# Designing an antibody Fv against a Nitrosotalea FxLYD protein

The target was an FxLYD domain-containing protein from Nitrosotalea, possibly a single domain of it.

Target sequence: MPTFSFSNMTCTEGVGNVLLTGQFNNNDTFYSVIFLKMLIQDKNGNDLATGYGNISDIKPHESKIFHAITRFSGSFSSCTVQVDNVIPK

Starting Fv: VH: EVQLVESGGGLVQPGGSLRLSCAASGFSIDDLSMHWVRQAPGKGLEWVASILPLAGATYYADSVKGRFTISADTSKNTAYLQMNSLRAEDTAVYYCARFPPPGMPGDPSYWGQGTLVTVSS VL: DIQMTQSPSSLSASVGDRVTITCRASQSIGGYLAWYQQKPGKAPKLLIYSASTLQSGVPSRFSGSRSGTDFTLTISSLQPEDFATYYCQQQMIYSPRTFGQGTKVEIK

The site lay mostly on strands, where hydrophobic Leu19, Val33, Phe35, Ile69 and Ile87 mixed with Tyr52, Asn54, His67 and positively charged Arg71. A loop contributed Gly14 and Val15, next to Asn17.

Numbering is sequential along each chain. Antibody residues are marked VH or VL, and unmarked residues belong to the target. Every structure and binding effect here is a computed estimate, and none was measured. Each step mutated the template, the best design so far, and was compared with it.

## Step 1. CDR-H1, H2 and L1

VH Leu32Ile, VH Ala55Gly and VL Tyr32Ser lowered predicted affinity sharply. VH Ala55 had rested against Leu19 and His67, while VH Leu32 only grazed Arg71 and VL Tyr32 grazed Tyr52. The variant could not be placed reliably, so its contacts were unknown. Losing a methyl group and an aromatic ring may have left gaps.

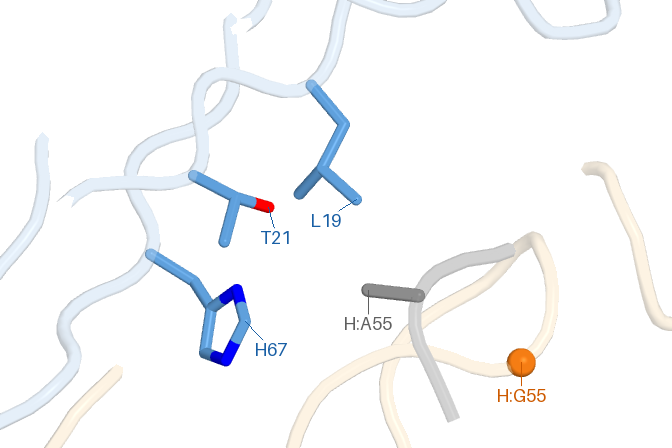
VH Ala55Gly is overlaid on the template's pose near Leu19, Thr21 and His67, with the old side chain gray, the new residue orange and the target blue. The close-ups each come from a single predicted structure, whose polar contacts are dashed; the text follows the consensus of the predictions, so the two can differ.

## Step 2. CDR-H1 and H2

With VH Leu32Gln and VH Leu54His, computed binding went down. VH Leu54 had lain against Gly14 and Leu19, a patch that plausibly suited leucine better than a polar ring. No dependable pose emerged to test that idea.

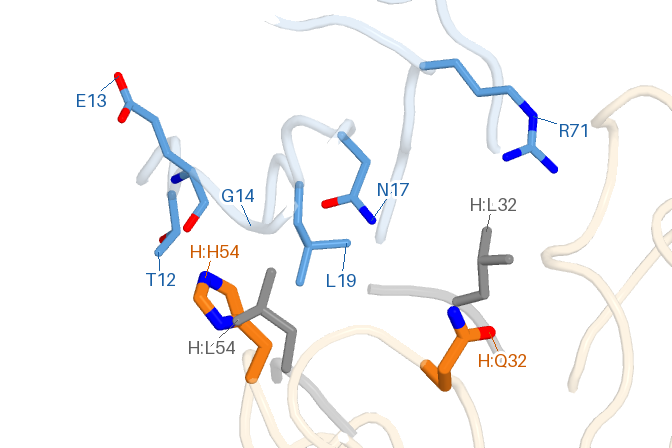
VH Leu54His and VH Leu32Gln are shown with Gly14, Leu19 and Arg71.

## Step 3. CDR-H1 and H2

VH Ser28Leu and VH Ala57Asn made a poorer predicted binder, with an uncertain pose. VH Ser28 had only brushed Val15, whereas VH Ala57 sat against His67. Both side chains grew, but the old contacts did not reveal which change was costly.

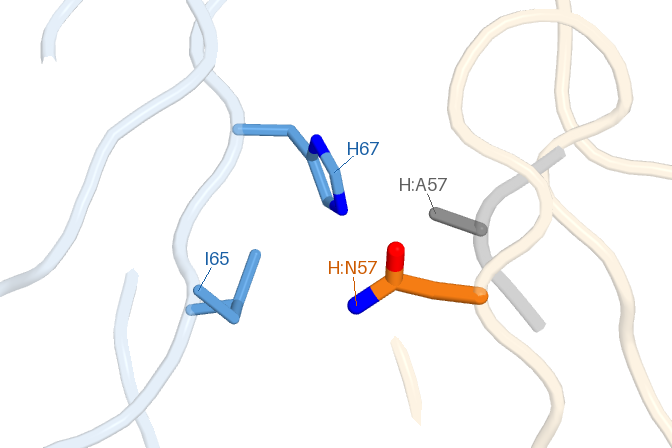
VH Ala57Asn is shown beside Ile65 and His67.

## Step 4. CDR-H1, H2 and H3

VH Asp31Asn, VH Leu54Ile and VH Asp107Ile were predicted to impair binding, and the complex was not modelled convincingly. VH Asp31 had touched Val15 and hydrogen-bonded through its backbone to Asn17. VH Asp107 had formed a salt bridge with Arg71, which isoleucine cannot do. Removing two negative charges may have weakened attraction to that arginine.

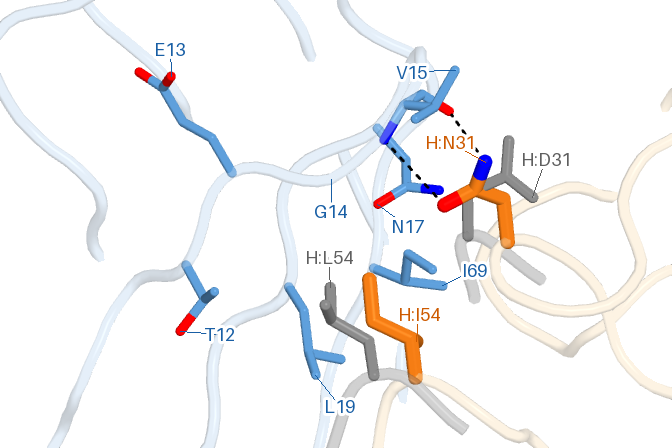
VH Leu54Ile and VH Asp31Asn are shown with Gly14, Val15, Asn17 and Leu19.

## Step 5. CDR-H3 and L1

After VH Asp107Asn and VL Tyr32Phe, predicted affinity was much lower and the pose unreliable. Asparagine kept the size of VH Asp107 but lacked the charge that paired with Arg71. VL Tyr32, at the edge of Tyr52, lost only its hydroxyl. Either small change could have mattered.

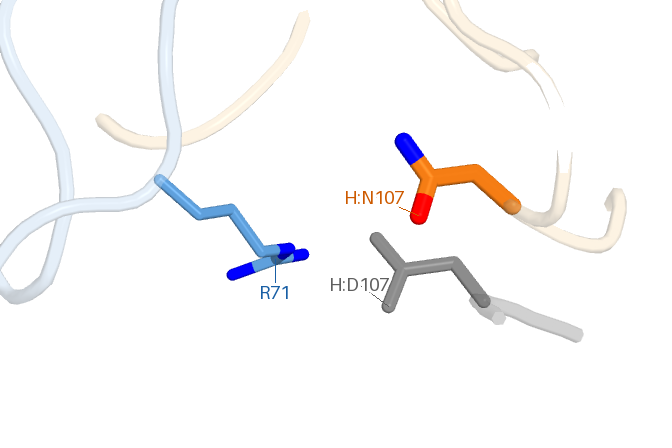
VH Asp107Asn is shown beside Arg71.

## Step 6. CDR-H2 and L3

VH Leu54Glu and VL Ile93Leu decreased predicted affinity, leaving no trustworthy pose. A carboxylate was probably a poor partner for Gly14 and Leu19. VL Ile93 had nestled against Val33, Phe35 and Asn54, where leucine's different branching might also have altered the fit.

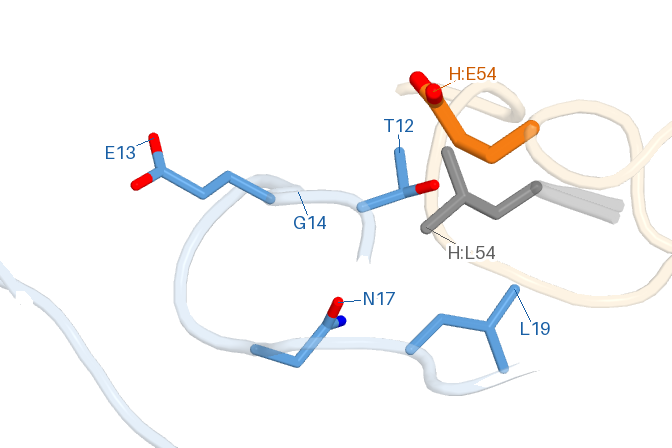
VH Leu54Glu is shown near Glu13, Gly14 and Leu19.

## Step 7. CDR-H1 and H2

The pair VH Asp31Ser and VH Leu54Thr sent computed binding down. The new contacts could not be determined, but both side chains were shorter and may have covered less of Val15, Gly14 and Leu19.

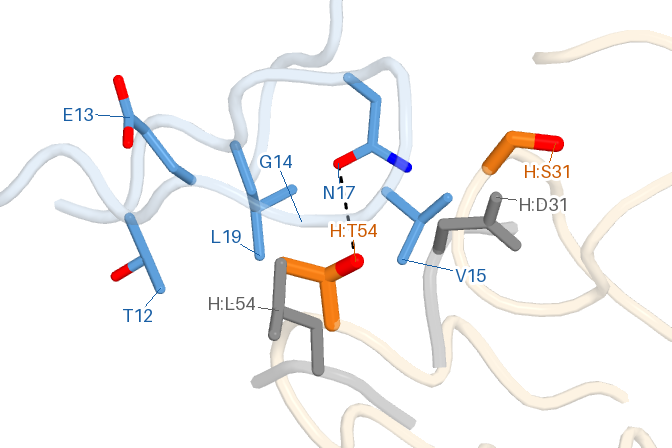
VH Leu54Thr and VH Asp31Ser are shown with Gly14, Val15, Asn17 and Leu19.

## Step 8. CDR-H3 and L3

VH Pro102Lys with VL Met92Leu gave lower predicted affinity and no settled pose. VH Pro102 had skimmed Tyr52 and Asn54, and VL Met92 had leaned on Phe35. Lysine brought charge toward an uncharged patch, and leucine may have reached Phe35 less well than methionine.

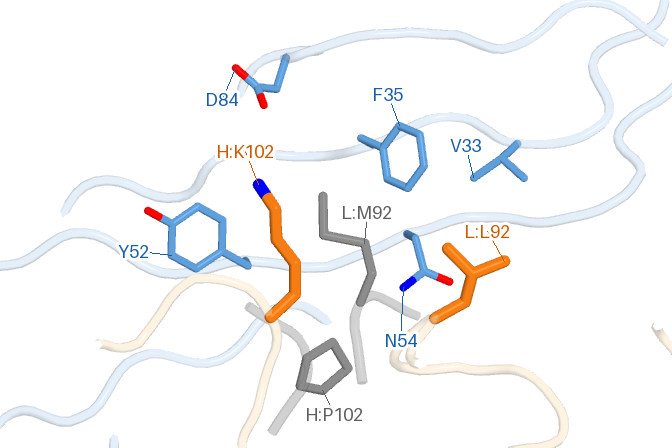
VL Met92Leu and VH Pro102Lys are shown with Val33, Phe35, Tyr52 and Asn54.

## Step 9. CDR-H2, H3 and L3

VH Leu52Asn, VH Gly103Met and VL Ile93Tyr yielded a poorer predicted binder whose placement was unclear. Asparagine offered less hydrophobic surface where VH Leu52 had met His67. The other mutations added bulk, beside Tyr52 and against Val33 and Phe35 respectively, possibly crowding those surfaces.

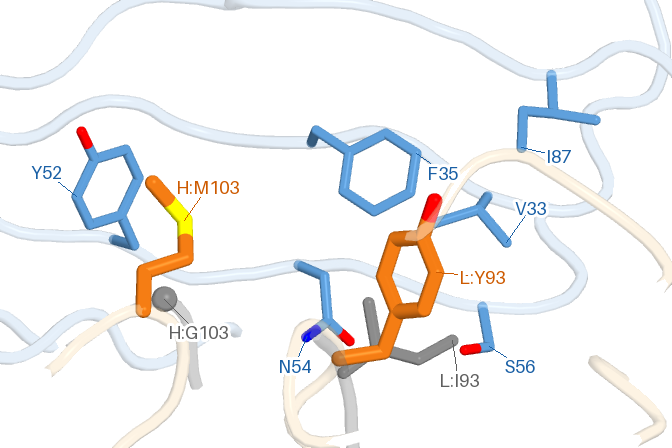
VL Ile93Tyr and VH Gly103Met are overlaid on the template's pose near Val33, Phe35, Tyr52 and Asn54.

## Step 10. CDR-H1 and H3

With VH Asp31Glu, VH Gly103Asp and VH Asp107Glu, predicted affinity decreased. The pose was uncertain, but extra negative charge was evidently not enough. Longer acids may have fitted poorly at Val15 and Arg71, or the loop may have needed glycine's flexibility at VH 103.

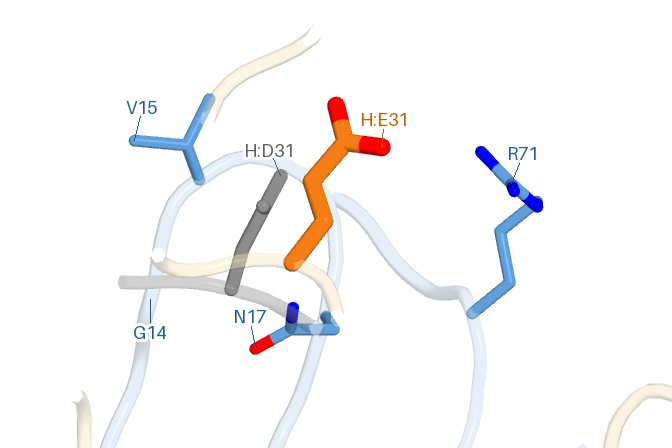
VH Asp31Glu is shown with Val15, Asn17 and Arg71.

## Step 11. CDR-H2 and H3

VH Leu52Met, VH Leu54Phe and VH Pro101Ser were together predicted to impair binding, and no credible pose resulted. The first two stayed hydrophobic but changed the shapes that had met His67, Gly14 and Leu19. Serine removed a rigid ring that had rested on Ile69, perhaps loosening CDR-H3.

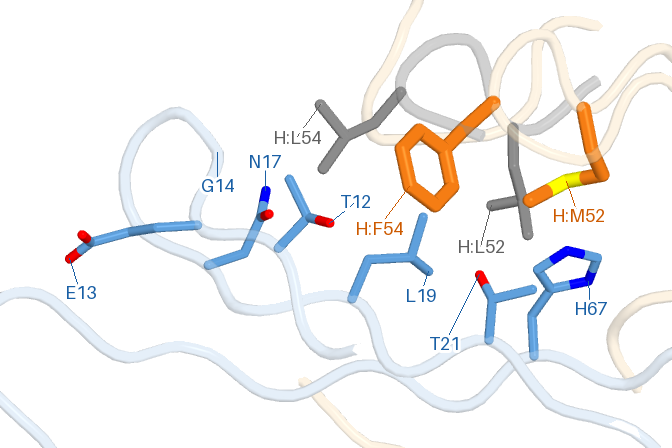
VH Leu54Phe and VH Leu52Met are shown with Gly14, Leu19 and His67.

## Step 12. CDR-H1 and H2

Computed binding with VH Asp31Leu and VH Ala55Ile went down, and the variant's contacts remained unresolved. Leucine removed the acid beside Val15 and Asn17. Isoleucine may have been too large for the space VH Ala55 had occupied against Leu19 and His67.

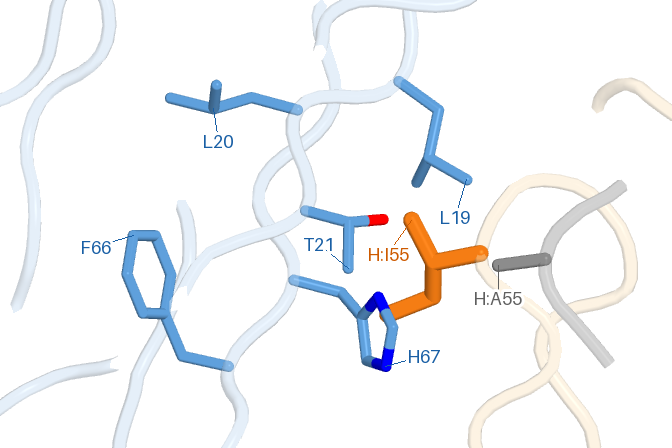
VH Ala55Ile is overlaid on the template's pose near Leu19, Thr21 and His67.

## Step 13. CDR-H1, H2 and L3

VH Asp31Ser, VH Leu52Asp and VL Tyr94Thr made a far poorer predicted binder, without a reliable pose. Serine shortened the side chain at Val15, and VL Tyr94 had scarcely reached Asn54. Exchanging the leucine against His67 for a charged group was a plausible cost, though it was not tested alone.

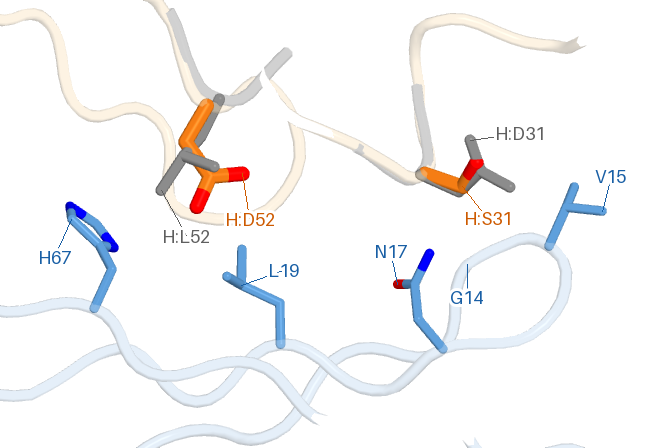
VH Asp31Ser and VH Leu52Asp are overlaid on the template's pose near Val15, Asn17, Leu19 and His67.

## Step 14. CDR-H3 and L3

VH Met104Phe and VL Tyr94Asp raised predicted affinity sharply. VH Met104 had touched only Arg71, whereas the phenylalanine spread across Ile69, Thr70 and Arg71. VL Tyr94 had hardly met Asn54, but the aspartate lay against His67 and hydrogen-bonded to both its side chain and its backbone. A broad ring and a well-placed hydrogen-bond acceptor probably suited these surfaces, although their shares could not be separated.

Contacts shifted elsewhere too. VH Asp31 gained a salt bridge with Arg71, VL Ser28 reached Ile87, and VL Tyr32 met Phe35. Packing was lost between VH Ala55 and Leu19, VH Ala57 and His67, and VL Ile93 and Val33. This variant became the template.

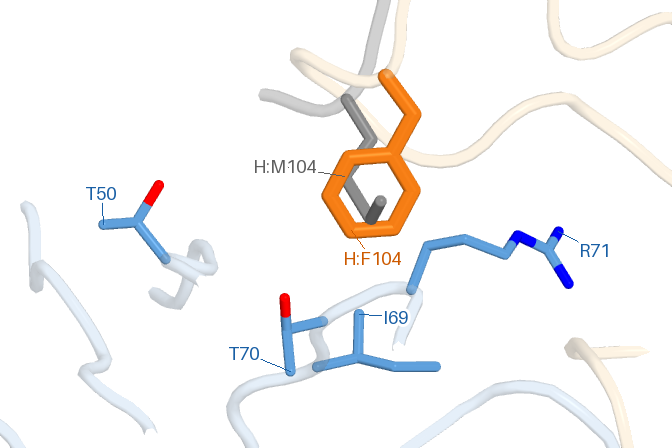
VH Met104Phe is shown with Ile69, Thr70 and Arg71.

## Step 15. CDR-H2 and L3

VH Ala57Arg and VL Ser95Thr lowered predicted affinity. The arginine pressed on His67, which the alanine had only grazed in this template, and the threonine stayed as marginal to Asn54 and Ser56 as the serine had been. These contacts did not explain the decrease.

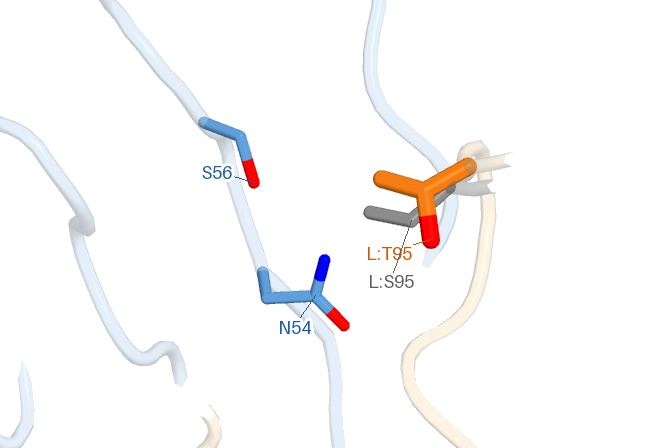
VL Ser95Thr is shown beside Asn54 and Ser56.

## Step 16. CDR-H1 and L3

With VH Asp31Tyr and VL Ile93Phe, computed binding went down. The tyrosine kept the backbone hydrogen bond to Asn17 and covered Val15, Gly16 and Asn17, but replaced the salt bridge to Arg71 with a hydrogen bond. The phenylalanine kept the isoleucine's contacts with Asn54 and Ile69 and added Tyr52, His67 and Ala68.

VH Leu52 also reached Leu19, and VH Arg98 no longer sat close to the like charge of Arg71. The lost charge pair may have outweighed these apparent gains.

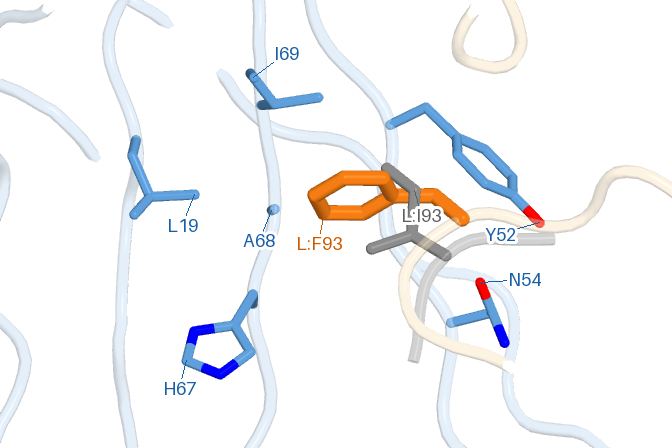
VL Ile93Phe is shown with Tyr52, Asn54, His67, Ala68 and Ile69.

## Step 17. CDR-H3 and L3

VH Pro102Tyr, VH Pro108Glu and VL Met92Phe produced a better predicted binder. The tyrosine rested on Tyr52, which VH Pro102 had only skimmed. VH Pro108 had made no lasting contact, but the glutamate lay along Arg71 and formed a salt bridge with it. The phenylalanine added Val33 to the methionine's contacts with Phe35 and Asn54. Aromatic packing and charge pairing could both have contributed.

VH Leu52 gained contact with Leu19, VH Pro101 with Ile69, and VL Asp94 with Phe66. VL Ile93 lost its backbone hydrogen bond to Asn54, and VH Asp31 lost its salt bridge to Arg71, a loss that VH Glu108 may have offset. All three mutations were kept.

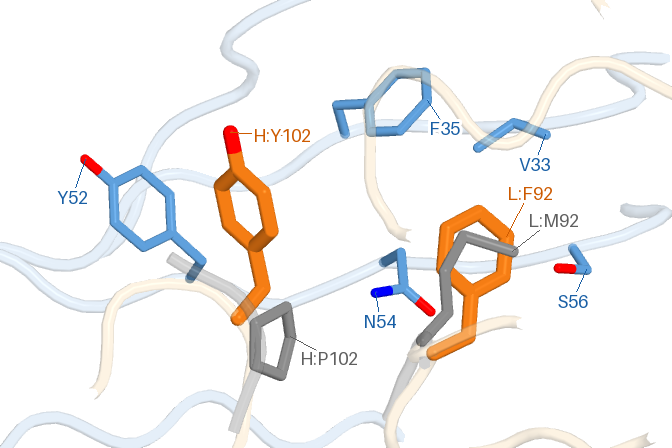
VL Met92Phe and VH Pro102Tyr are shown with Val33, Phe35, Tyr52 and Asn54.

## The resulting design

The best design came from step 17 and carried VH Pro102Tyr, VH Met104Phe, VH Pro108Glu, VL Met92Phe and VL Tyr94Asp. Its predicted affinity was far higher than that of the starting Fv, and its interface was modelled with confidence.

Final Fv: VH: EVQLVESGGGLVQPGGSLRLSCAASGFSIDDLSMHWVRQAPGKGLEWVASILPLAGATYYADSVKGRFTISADTSKNTAYLQMNSLRAEDTAVYYCARFPPYGFPGDESYWGQGTLVTVSS VL: DIQMTQSPSSLSASVGDRVTITCRASQSIGGYLAWYQQKPGKAPKLLIYSASTLQSGVPSRFSGSRSGTDFTLTISSLQPEDFATYYCQQQFIDSPRTFGQGTKVEIK

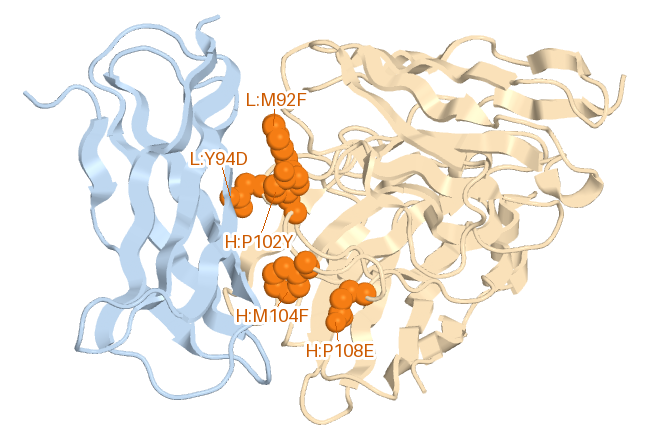
The whole final complex is shown with the target pale blue, the Fv pale orange and the mutated side chains as orange spheres.

## What the target wanted

The predictions favored aromatic side chains at three places: VH 104 across Ile69, Thr70 and Arg71, VH 102 on Tyr52, and VL 92 on Val33, Phe35 and Asn54. They also favored an acid paired with Arg71, finally supplied by VH Glu108, and a short hydrogen-bond acceptor at VL 94 facing His67. These mutations arrived in groups, so each preference was an inference.

Several original residues carried the rest of the interface. VH Leu52 and VH Leu54 covered Leu19 and its surroundings, VH Asp31 hydrogen-bonded to Asn17, VH Pro101 lay on Ile69, and VL Tyr32 met Phe35. Every variant that changed one of them had lower predicted affinity, though always alongside other mutations.

The predictions argued against making the CDR-H2 leucines polar or reshaping them, and against leaving Arg71 without an acidic partner. They also gave no support to adding bulk indiscriminately, since variants with larger residues at VH 31, VH 57 or VL 93 were poorer predicted binders even when they made more contacts.